# Fitting antibody loops to a KilAC domain

How does an antibody grip a surface where positive and negative charges sit among polar groups and a few hydrocarbon side chains? Covering one patch can mean burying a neighbouring charge without a partner. That is the problem on this site, which spans helices, strands and loops of a phage antirepressor KilAC domain-containing protein from Gammaproteobacteria.

Target sequence, possibly a single domain: PKAPKAAFVDHYVDVGTSKSLRETAKILKMPEKAMIERLIEDRLLFRQSGKLLPFASEKVKPLFTVKTGTAECGHNYTQTRVTAEGMRFIAEQYATELML

Starting antibody Fv: VH: QVQLPESGPRLVKPSETLSLTCSVSGESISNRNFLWTWIRQHPGKGLEWIGNIRSDGKTFYSPSLKTRLTISIDTSKNQFYLRLNSATAADTAVYYCARVIQRVDYFGYETGTIDVWGQGTTVTVSS VL: DIVMTQSPLSLPVTPGEPASISCRSSQSVVDDNDISLLDWYLQKPGQSPQLLIYLADKRESGVPDRFSGSGSGTYFTLKISRVEAEDVGVYYCMQMLRIPATFGQGTKVEIK

In silico complex, binder last:
């Protein structure tokens, strides 16, 4: 039965803003590295020059956003963030294996 | 091997413009993974950040120097430059150019770190 | 400006003994991702500074493992497990999270 975990996740994802990968792991109470390893294994994210980026497929697009910007000192950055839908997907897919 | 020799006049008169060149070798100054920075070290004192420049020419200046400061870049010569107007004795220092490299952690987050320094050039502001 | 305060400012050491240097920032140097953006540099006599530690606890390539960094938020420590004669010089902590980027005032390590 998955109903209690789904209700827990729905409460958090109603906050309405995207979360960093680190924040996502904290909210979902998952080991950070294990969560990221599974996202890469399941071909939701990939590494390009060290950066973690989402695949462009229709399945993956609604799960993540990519934030870009410039730090105060001038370097550009690219950061993949998890949408409300992505949070829900990660909880449902990996809760049994990864939630503490 | 990346090298960043600084060059320019060693003596600058008060009220004149302090001008330095950093000649980059072993790395393209237009590589987007890097920024270029000027730092100075006052006699018997610590280090002071002056400013950064990106290969596209956008600059990021120390607020205390901003009104007198110009940093510029010439990608065709693989050089970047420091101009500090209205020099005073307080500008006497060893000037370093340096490279800021993008570091990416396991989570994909990017930061900037100074990883290569020039050997430094002493500029004295005196009558 | 974020003020970086190092302690001690002078650290005479006996070779083979451990050494510890602290760096306190007036504001958090942690970014939005809970990553501490604190770097450590060593300036050996007559030389330019060289990077030792980045991101609070990561050793730069070529830096001996007797050097280690730790800490987060506003308090950071650089440790040398066994000081060698070649470790003398001035150690600086630095942040580049906020403009202006700022350095600590330096800790001079010397053989006593």
């Amino acid at each position: 039965p998955k109903a209690p975990k789904a209700a827990f996740v729905d409460h958090y994802v109603d906050v309405g803003t995207s979360k960093s990968l680190r924040e996502t792991a904290k909210i979902l109470k998952m080991p950070e590295k294990a969560m990221i390893e599974r996202l890469i294994e399941d071909r939701l994210l990939f590494r390009q020059s060290g950066k973690l980026l989402p695949f462009a497929s229709e399945k993956v697009k609604p799960l993540f956003t990519v934030k870009t910007g410039t730090a105060e000192c001038g370097h550009n950055y690219t950061q993949t963030r998890v949408t409300a839908e992505g949070m829900r997907f990660i909880a449902e897919q990996y809760a049994t294996e990864l939630m503490l | 091997q990346v090298q960043l020799p600084e060059s320019g006049p060693r003596l600058v008169k008060p009220s004149e413009t302090l001008s330095l060149t950093c000649s980059v070798s072993g790395e393209s100054i237009s590589n987007r993974n890097f920024l270029w920075t000027w730092i100075r070290q006052h006699p018997g004192k610590g280090l002071e950040w002056i400013g950064n420049i990106r290969s596209d020419g956008k600059t990021f200046y120390s607020p205390s120097l901003k009104t007198r400061l110009t940093i510029s870049i010439d990608t065709s010569k693989n050089q970047f430059y420091l101009r500090l107007n209205s020099a005073t004795a307080a500008d006497t220092a060893v000037y370093y150019c340096a490279r800021v490299i993008q570091r990416v952690d396991y989570f994909g987050y990017e930061t900037g770190t100074i990883d290569v320094w020039g050997q430094g050039t002493t500029v004295t502001v005196s009558s | 400006d974020i003020v970086m305060t190092q302690s001690p400012l002078s650290l005479p050491v006996t070779p083979g003994e451990p050494a510890s240097i602290s760096c306190r920032s007036s504001q958090s140097v942690v970014d939005d991702n809970d990553i501490s953006l604190l770097d450590w540099y060593l300036q050996k006599p007559g030389q330019s500074p060289q990077l030792l530690i980045y991101l609070a606890d990561k050793r730069e390539s070529g830096v001996p493992d007797r050097f280690s960094g730790s800490g987060s938020g506003t308090y950071f420590t650089l440790k040398i497990s066994r000081v060698e004669a070649e470790d003398v010089g001035v150690y600086y902590c630095m942040q580049m999270l906020r403009i202006p980027a700022t350095f600590g005032q330096g800790t001079k390590v010397e053989i006593k």

Every structure and outcome here is computed, with no assay behind it. Numbering runs sequentially along each chain. Antibody residues are marked heavy or light, and unmarked residues are the target's.

## Step 1: heavy F107->D/G108->Y

Does heavy F107->D/G108->Y weaken the interaction?

Prediction: Yes, greatly, and the working design stays.

In CDR-H3, heavy F107 lies against R22, E32 and I36, while heavy G108 grazes R47, G50, K51, L52 and T78. The variant has no reliable pose. Tyrosine may crowd the glycine's space, but the pair hides each edit's share.

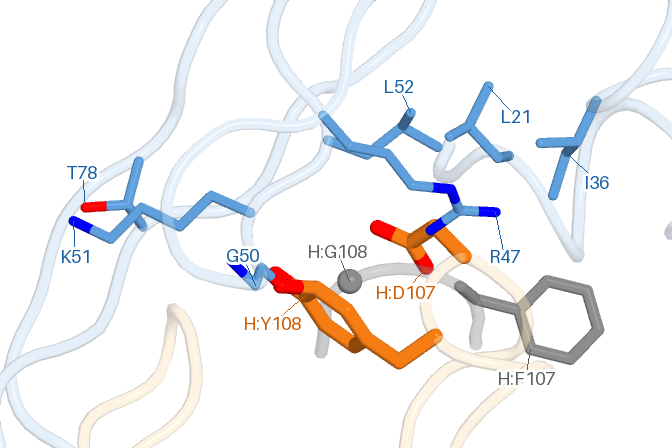
Heavy F107->D/G108->Y near I36, R47 and L52, with old side chains gray, new ones orange and target residues blue. Each close-up shows one of several predicted models, with close polar atoms joined by dashes; a bond that most other predictions lack is treated as absent in the text.

## Step 2: light I99->V

Is binding impaired by light I99->V?

Prediction: No, it is about level, and the edit is not kept.

In CDR-L3, either residue touches E72 and C73 and hydrogen-bonds to E72 through its own backbone. Isoleucine's extra carbon seems dispensable.

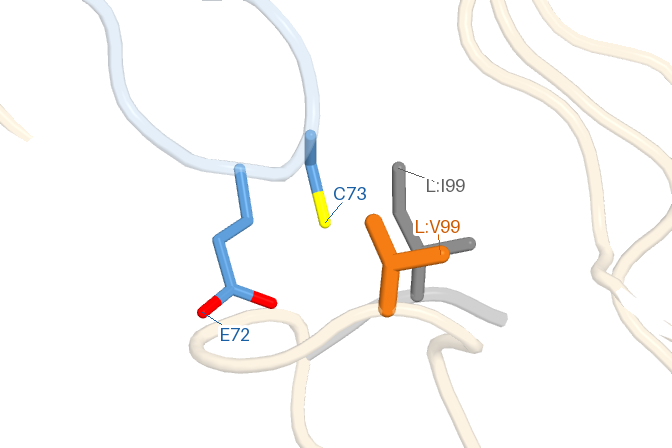
Light I99->V beside E72 and C73.

## Step 3: heavy V104->Y

Should you worry about heavy V104->Y?

Prediction: No, it should enhance binding, and it joins the working design.

Valine in CDR-H3 reaches only G50, whereas tyrosine also covers K51. A broad ring plausibly suits the bare glycine and lysine's hydrocarbon stem. Heavy Y109 also gains a hydrogen bond to the T80 backbone.

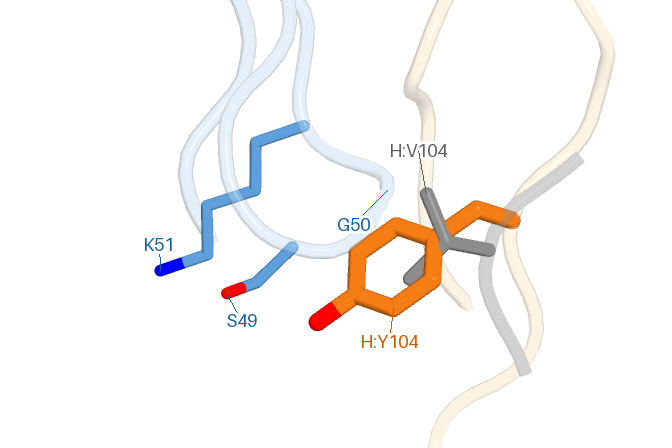
Heavy V104->Y beside S49, G50 and K51.

## Step 4: light D32->Q/N33->A

Assume light D32->Q/N33->A is introduced. Is binding predicted to drop?

Prediction: Yes, steeply, so both edits are discarded.

In CDR-L1, light D32 forms a salt bridge with K67, and light N33 touches S20 and hydrogen-bonds to Q79 and R81. Glutamine lacks the charge and alanine the amide. Either loss could matter, but no trustworthy pose emerges.

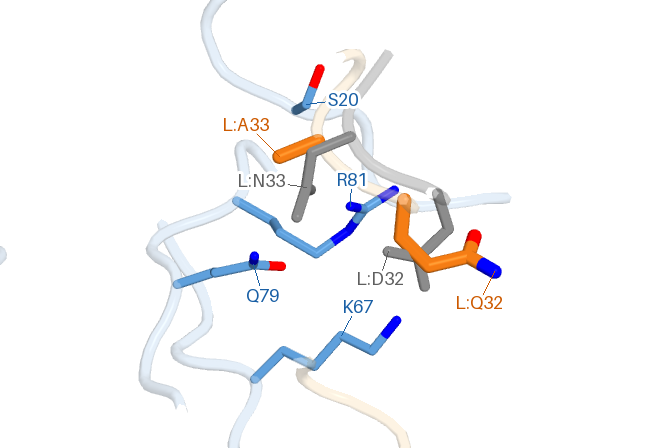
Light D32->Q/N33->A, laid onto the earlier design's pose, near S20, K67, Q79 and R81.

## Step 5: heavy Y109->I / light I35->H

Is heavy Y109->I / light I35->H an upgrade over the working design?

Prediction: Yes, binding improves, and both edits are carried forward.

Heavy Y109 touches S20 and Q79 and hydrogen-bonds to the L21 and T80 backbones; isoleucine keeps only Q79. In CDR-L1, light I35 skims R22, and histidine finds no lasting partner. These contacts do not explain the gain.

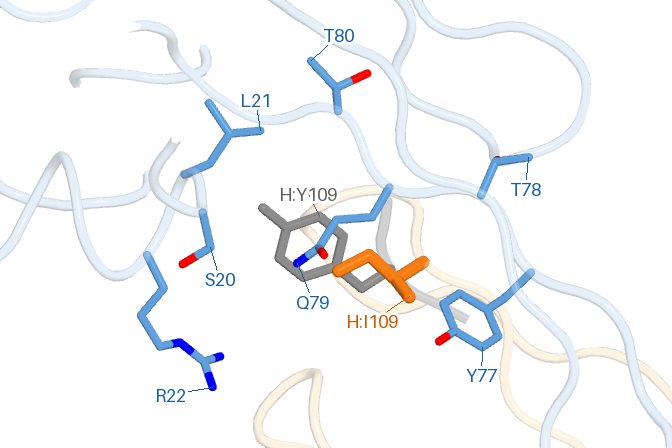
Heavy Y109->I near S20, L21, Q79 and T80.

## Step 6: heavy F107->D/G112->D

Does heavy F107->D/G112->D weaken the interaction?

Prediction: No, it tightens greatly, and this becomes the working design.

Heavy 107 trades packing on L21, R22, E32 and I36 for a salt bridge with R22, despite the like charge of nearby E32. Heavy D105 now bridges to R22 too. Where glycine only brushed H75, heavy D112 hydrogen-bonds to it and rests on both it and C73. Heavy E110 also gains a hydrogen bond to H75.

Both aspartates may contribute. The contrast with step 1 casts suspicion on heavy Y108, though the surrounding sequence has changed.

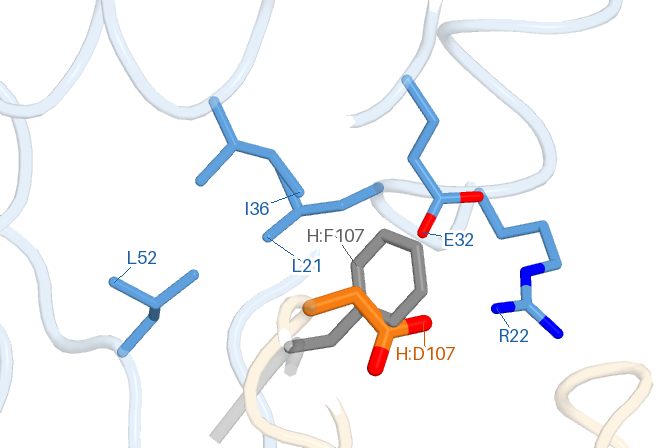
Heavy F107->D near L21, R22, E32 and I36.

## Step 7: heavy D105->E/D107->N

Is binding impaired by heavy D105->E/D107->N?

Prediction: Yes, severely, and the working design stands.

Both salt bridges to R22 disappear. The longer heavy E105 merely grazes R47, and neutral heavy N107 hydrogen-bonds to E32. Heavy E110 also lets go of H75. Relieving repulsion from E32 apparently cannot repay these losses.

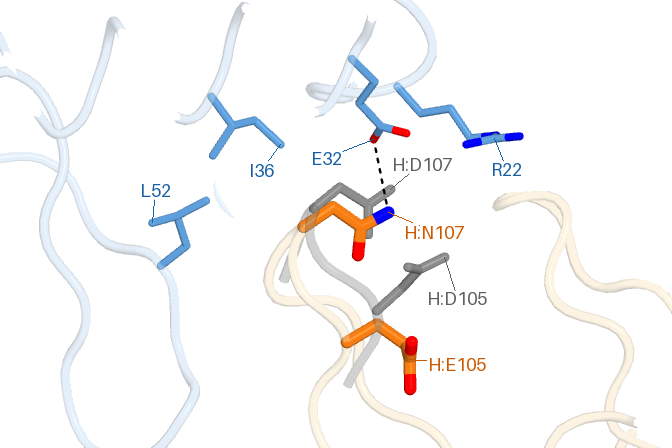
Heavy D105->E/D107->N near R22, E32 and I36.

## Step 8: heavy L35->V / light D34->S

Should you worry about heavy L35->V / light D34->S?

Prediction: No, binding seems little changed, and neither edit is kept.

In CDR-H1, the shorter heavy V35 retains H75 but loses C73 and G74. Light S34 gives up the K26 salt bridge while keeping its packing and backbone hydrogen bond with R22. The lost contacts may be minor, or offset by new ones, including heavy R54 against G74.

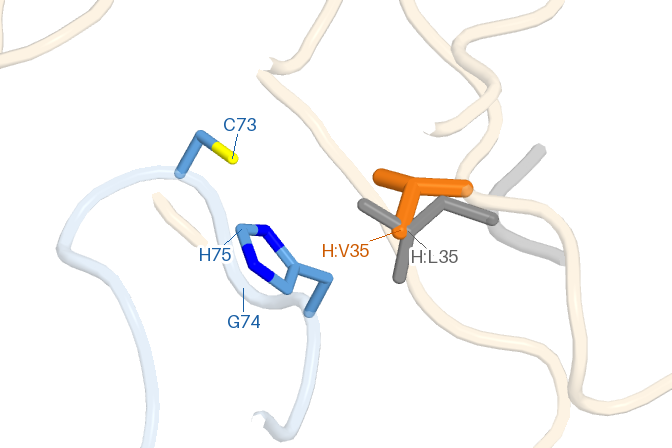
Heavy L35->V beside C73, G74 and H75.

## Step 9: heavy Y104->I / light H35->N

Assume heavy Y104->I / light H35->N is introduced. Is binding predicted to drop?

Prediction: Yes, sharply, so the working design stays.

Heavy I104 still touches G50 and K51, though without a flat ring. Light H35, which in the working design now leans on R22, becomes an asparagine that hardly reaches it. Heavy I109 loses Q79 and heavy E110 loses H75. Either ring could be supporting the fit.

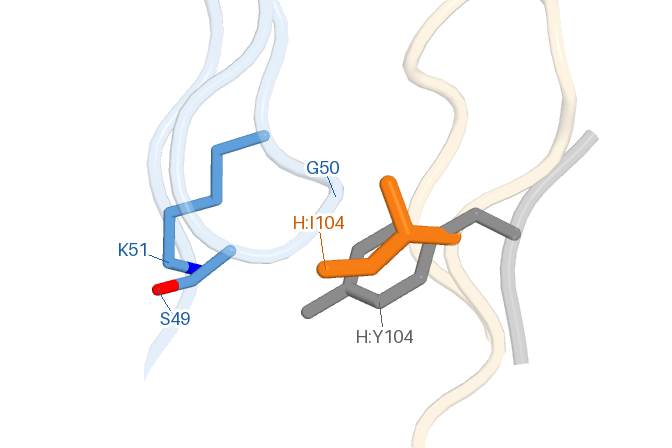
Heavy Y104->I beside S49, G50 and K51.

## Step 10: heavy R54->K/E110->D

Is heavy R54->K/E110->D an upgrade?

Prediction: No, it is a downgrade for binding and is set aside.

In CDR-H2, lysine preserves arginine's hydrogen bonds to N76 and the G74 backbone. Heavy D110 holds H75 but loses glutamate's bond to Q79, and heavy L35 and D112 slip off C73. Both charges survive, so reach or shape may be the issue.

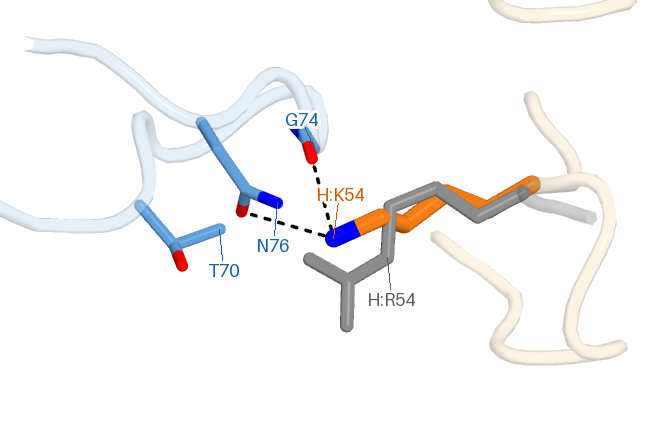
Heavy R54->K near T70, G74 and N76.

## Step 11: heavy Y104->R/Y106->H

Does heavy Y104->R/Y106->H weaken the interaction?

Prediction: Yes, by a wide margin, and neither edit is kept.

Heavy R104 touches G50 but loses K51, whose positive charge may repel it. Heavy Y106 spans K33, I36, E37 and R47. The smaller histidine keeps K33 and the backbone bond to R47, but otherwise turns to E32. Reduced coverage at either position could be responsible.

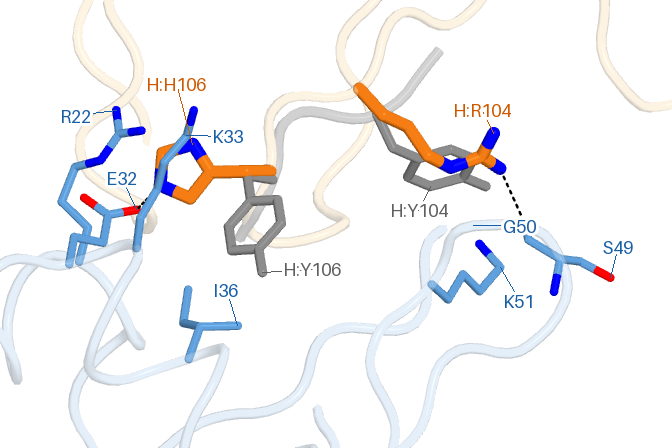
Heavy Y104->R/Y106->H near E32, K33, I36, G50 and K51.

## Step 12: heavy I109->H / light H35->D

Is binding impaired by heavy I109->H / light H35->D?

Prediction: Yes, badly, leaving the working design unchanged.

Heavy 109 leaves Q79 to hydrogen-bond with R22, and light 35 swaps packing on R22 for a salt bridge. Meanwhile heavy Y106 loses its packing on E37 and R47, and heavy E110 its bond to H75. Extra partners for R22 may pull CDR-H3 out of position.

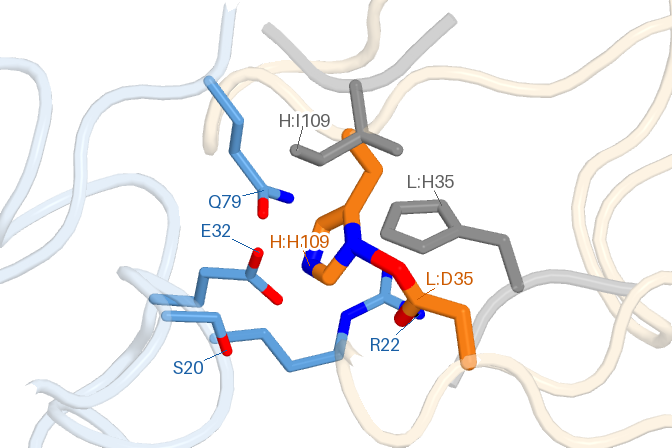
Heavy I109->H / light H35->D near S20, R22, E32 and Q79.

## Step 13: heavy D107->I

Should you worry about heavy D107->I?

Prediction: Yes, binding is expected to worsen greatly, so aspartate stays.

Isoleucine nestles against L21, R22, E32 and I36 but cannot form a salt bridge, and heavy E110 again releases H75. This single edit suggests that charge pairing here is worth more than hydrophobic contact.

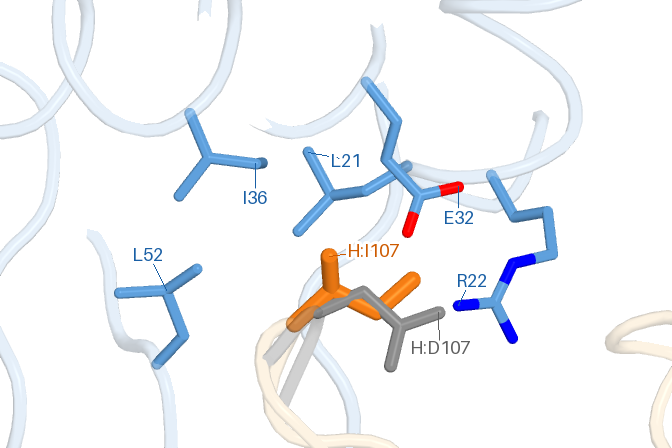
Heavy D107->I among L21, R22, E32 and I36.

## Step 14: heavy G108->W

Assume heavy G108->W is introduced. Is binding predicted to drop?

Prediction: Yes, steeply, and glycine is retained.

Glycine scarcely touches the target, whereas tryptophan presses on L21, L52, T78, Q79 and T80. Yet heavy D105 loses R22 and heavy Y106 loses R47. Bulk here probably displaces the loop, which would also fit step 1.

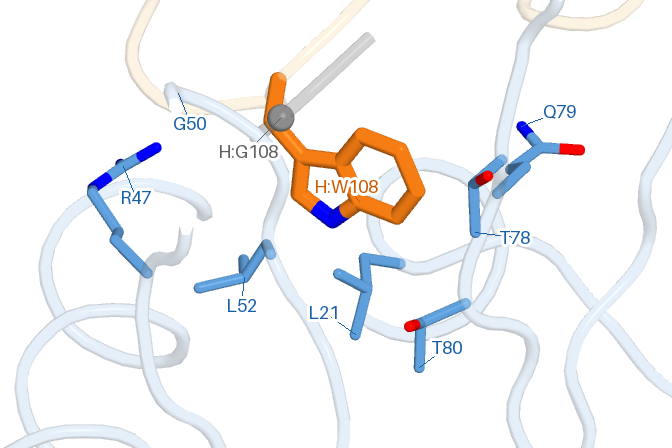
Heavy G108->W near L21, R47, L52, T78, Q79 and T80.

## Step 15: heavy D105->E/D107->F

Is heavy D105->E/D107->F an upgrade?

Prediction: No, it is a large downgrade for binding and is discarded.

The restored phenylalanine lies on E32, K33 and I36, while heavy E105 just brushes R47. As in step 7, both R22 salt bridges vanish, the likely common cause.

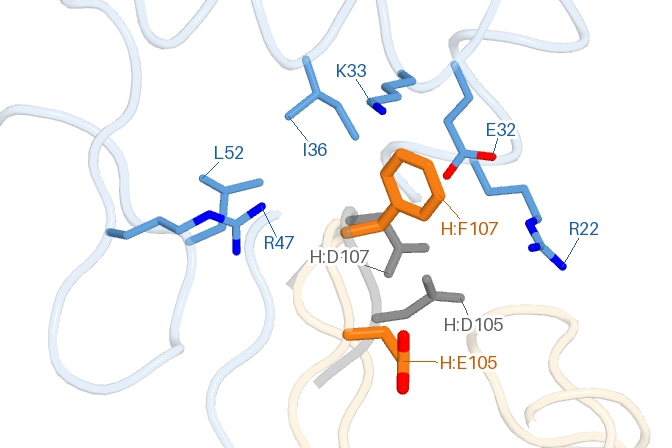
Heavy D105->E/D107->F near R22, E32, K33, I36 and R47.

## What this target wants

The best design comes from step 6 and is predicted to bind far better than the start. It carries heavy V104->Y/Y109->I/F107->D/G112->D and light I35->H.

Final sequence: VH: QVQLPESGPRLVKPSETLSLTCSVSGESISNRNFLWTWIRQHPGKGLEWIGNIRSDGKTFYSPSLKTRLTISIDTSKNQFYLRLNSATAADTAVYYCARVIQRYDYDGIETDTIDVWGQGTTVTVSS VL: DIVMTQSPLSLPVTPGEPASISCRSSQSVVDDNDHSLLDWYLQKPGQSPQLLIYLADKRESGVPDRFSGSGSGTYFTLKISRVEAEDVGVYYCMQMLRIPATFGQGTKVEIK

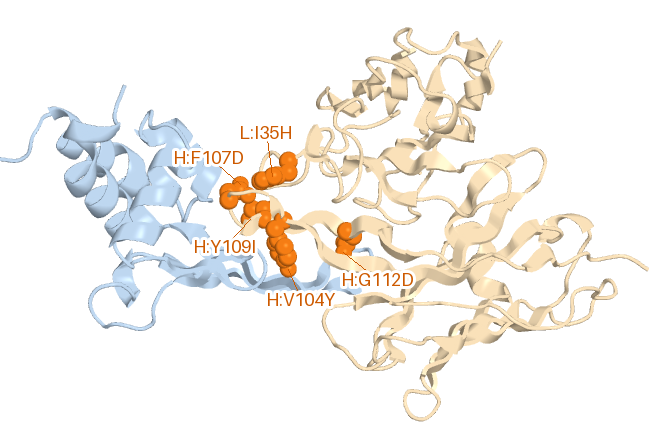
The final complex, with the target pale blue, the binder pale orange and side chains that differ from the start as orange spheres.

The predictions favor an interface led by CDR-H3: short acids at heavy 105 and 107 facing R22, tyrosine at heavy 104 over G50 and K51, and glycine at heavy 108. Heavy Y106 spreads across K33, I36, E37 and R47, heavy I109 rests on Q79, and heavy E110 and D112 hydrogen-bond to H75. Heavy R54 and light D32, N33 and H35 also look worth keeping. Of all these, only heavy 104, 107 and 108 are tested alone.

Light 99 tolerates valine, and heavy 35 and light 34 tolerate being trimmed together. The predictions argue against bulk at heavy 108, a neutral side chain in place of heavy D107, and new contacts that come at the cost of the existing bonds to R22, R47 and H75.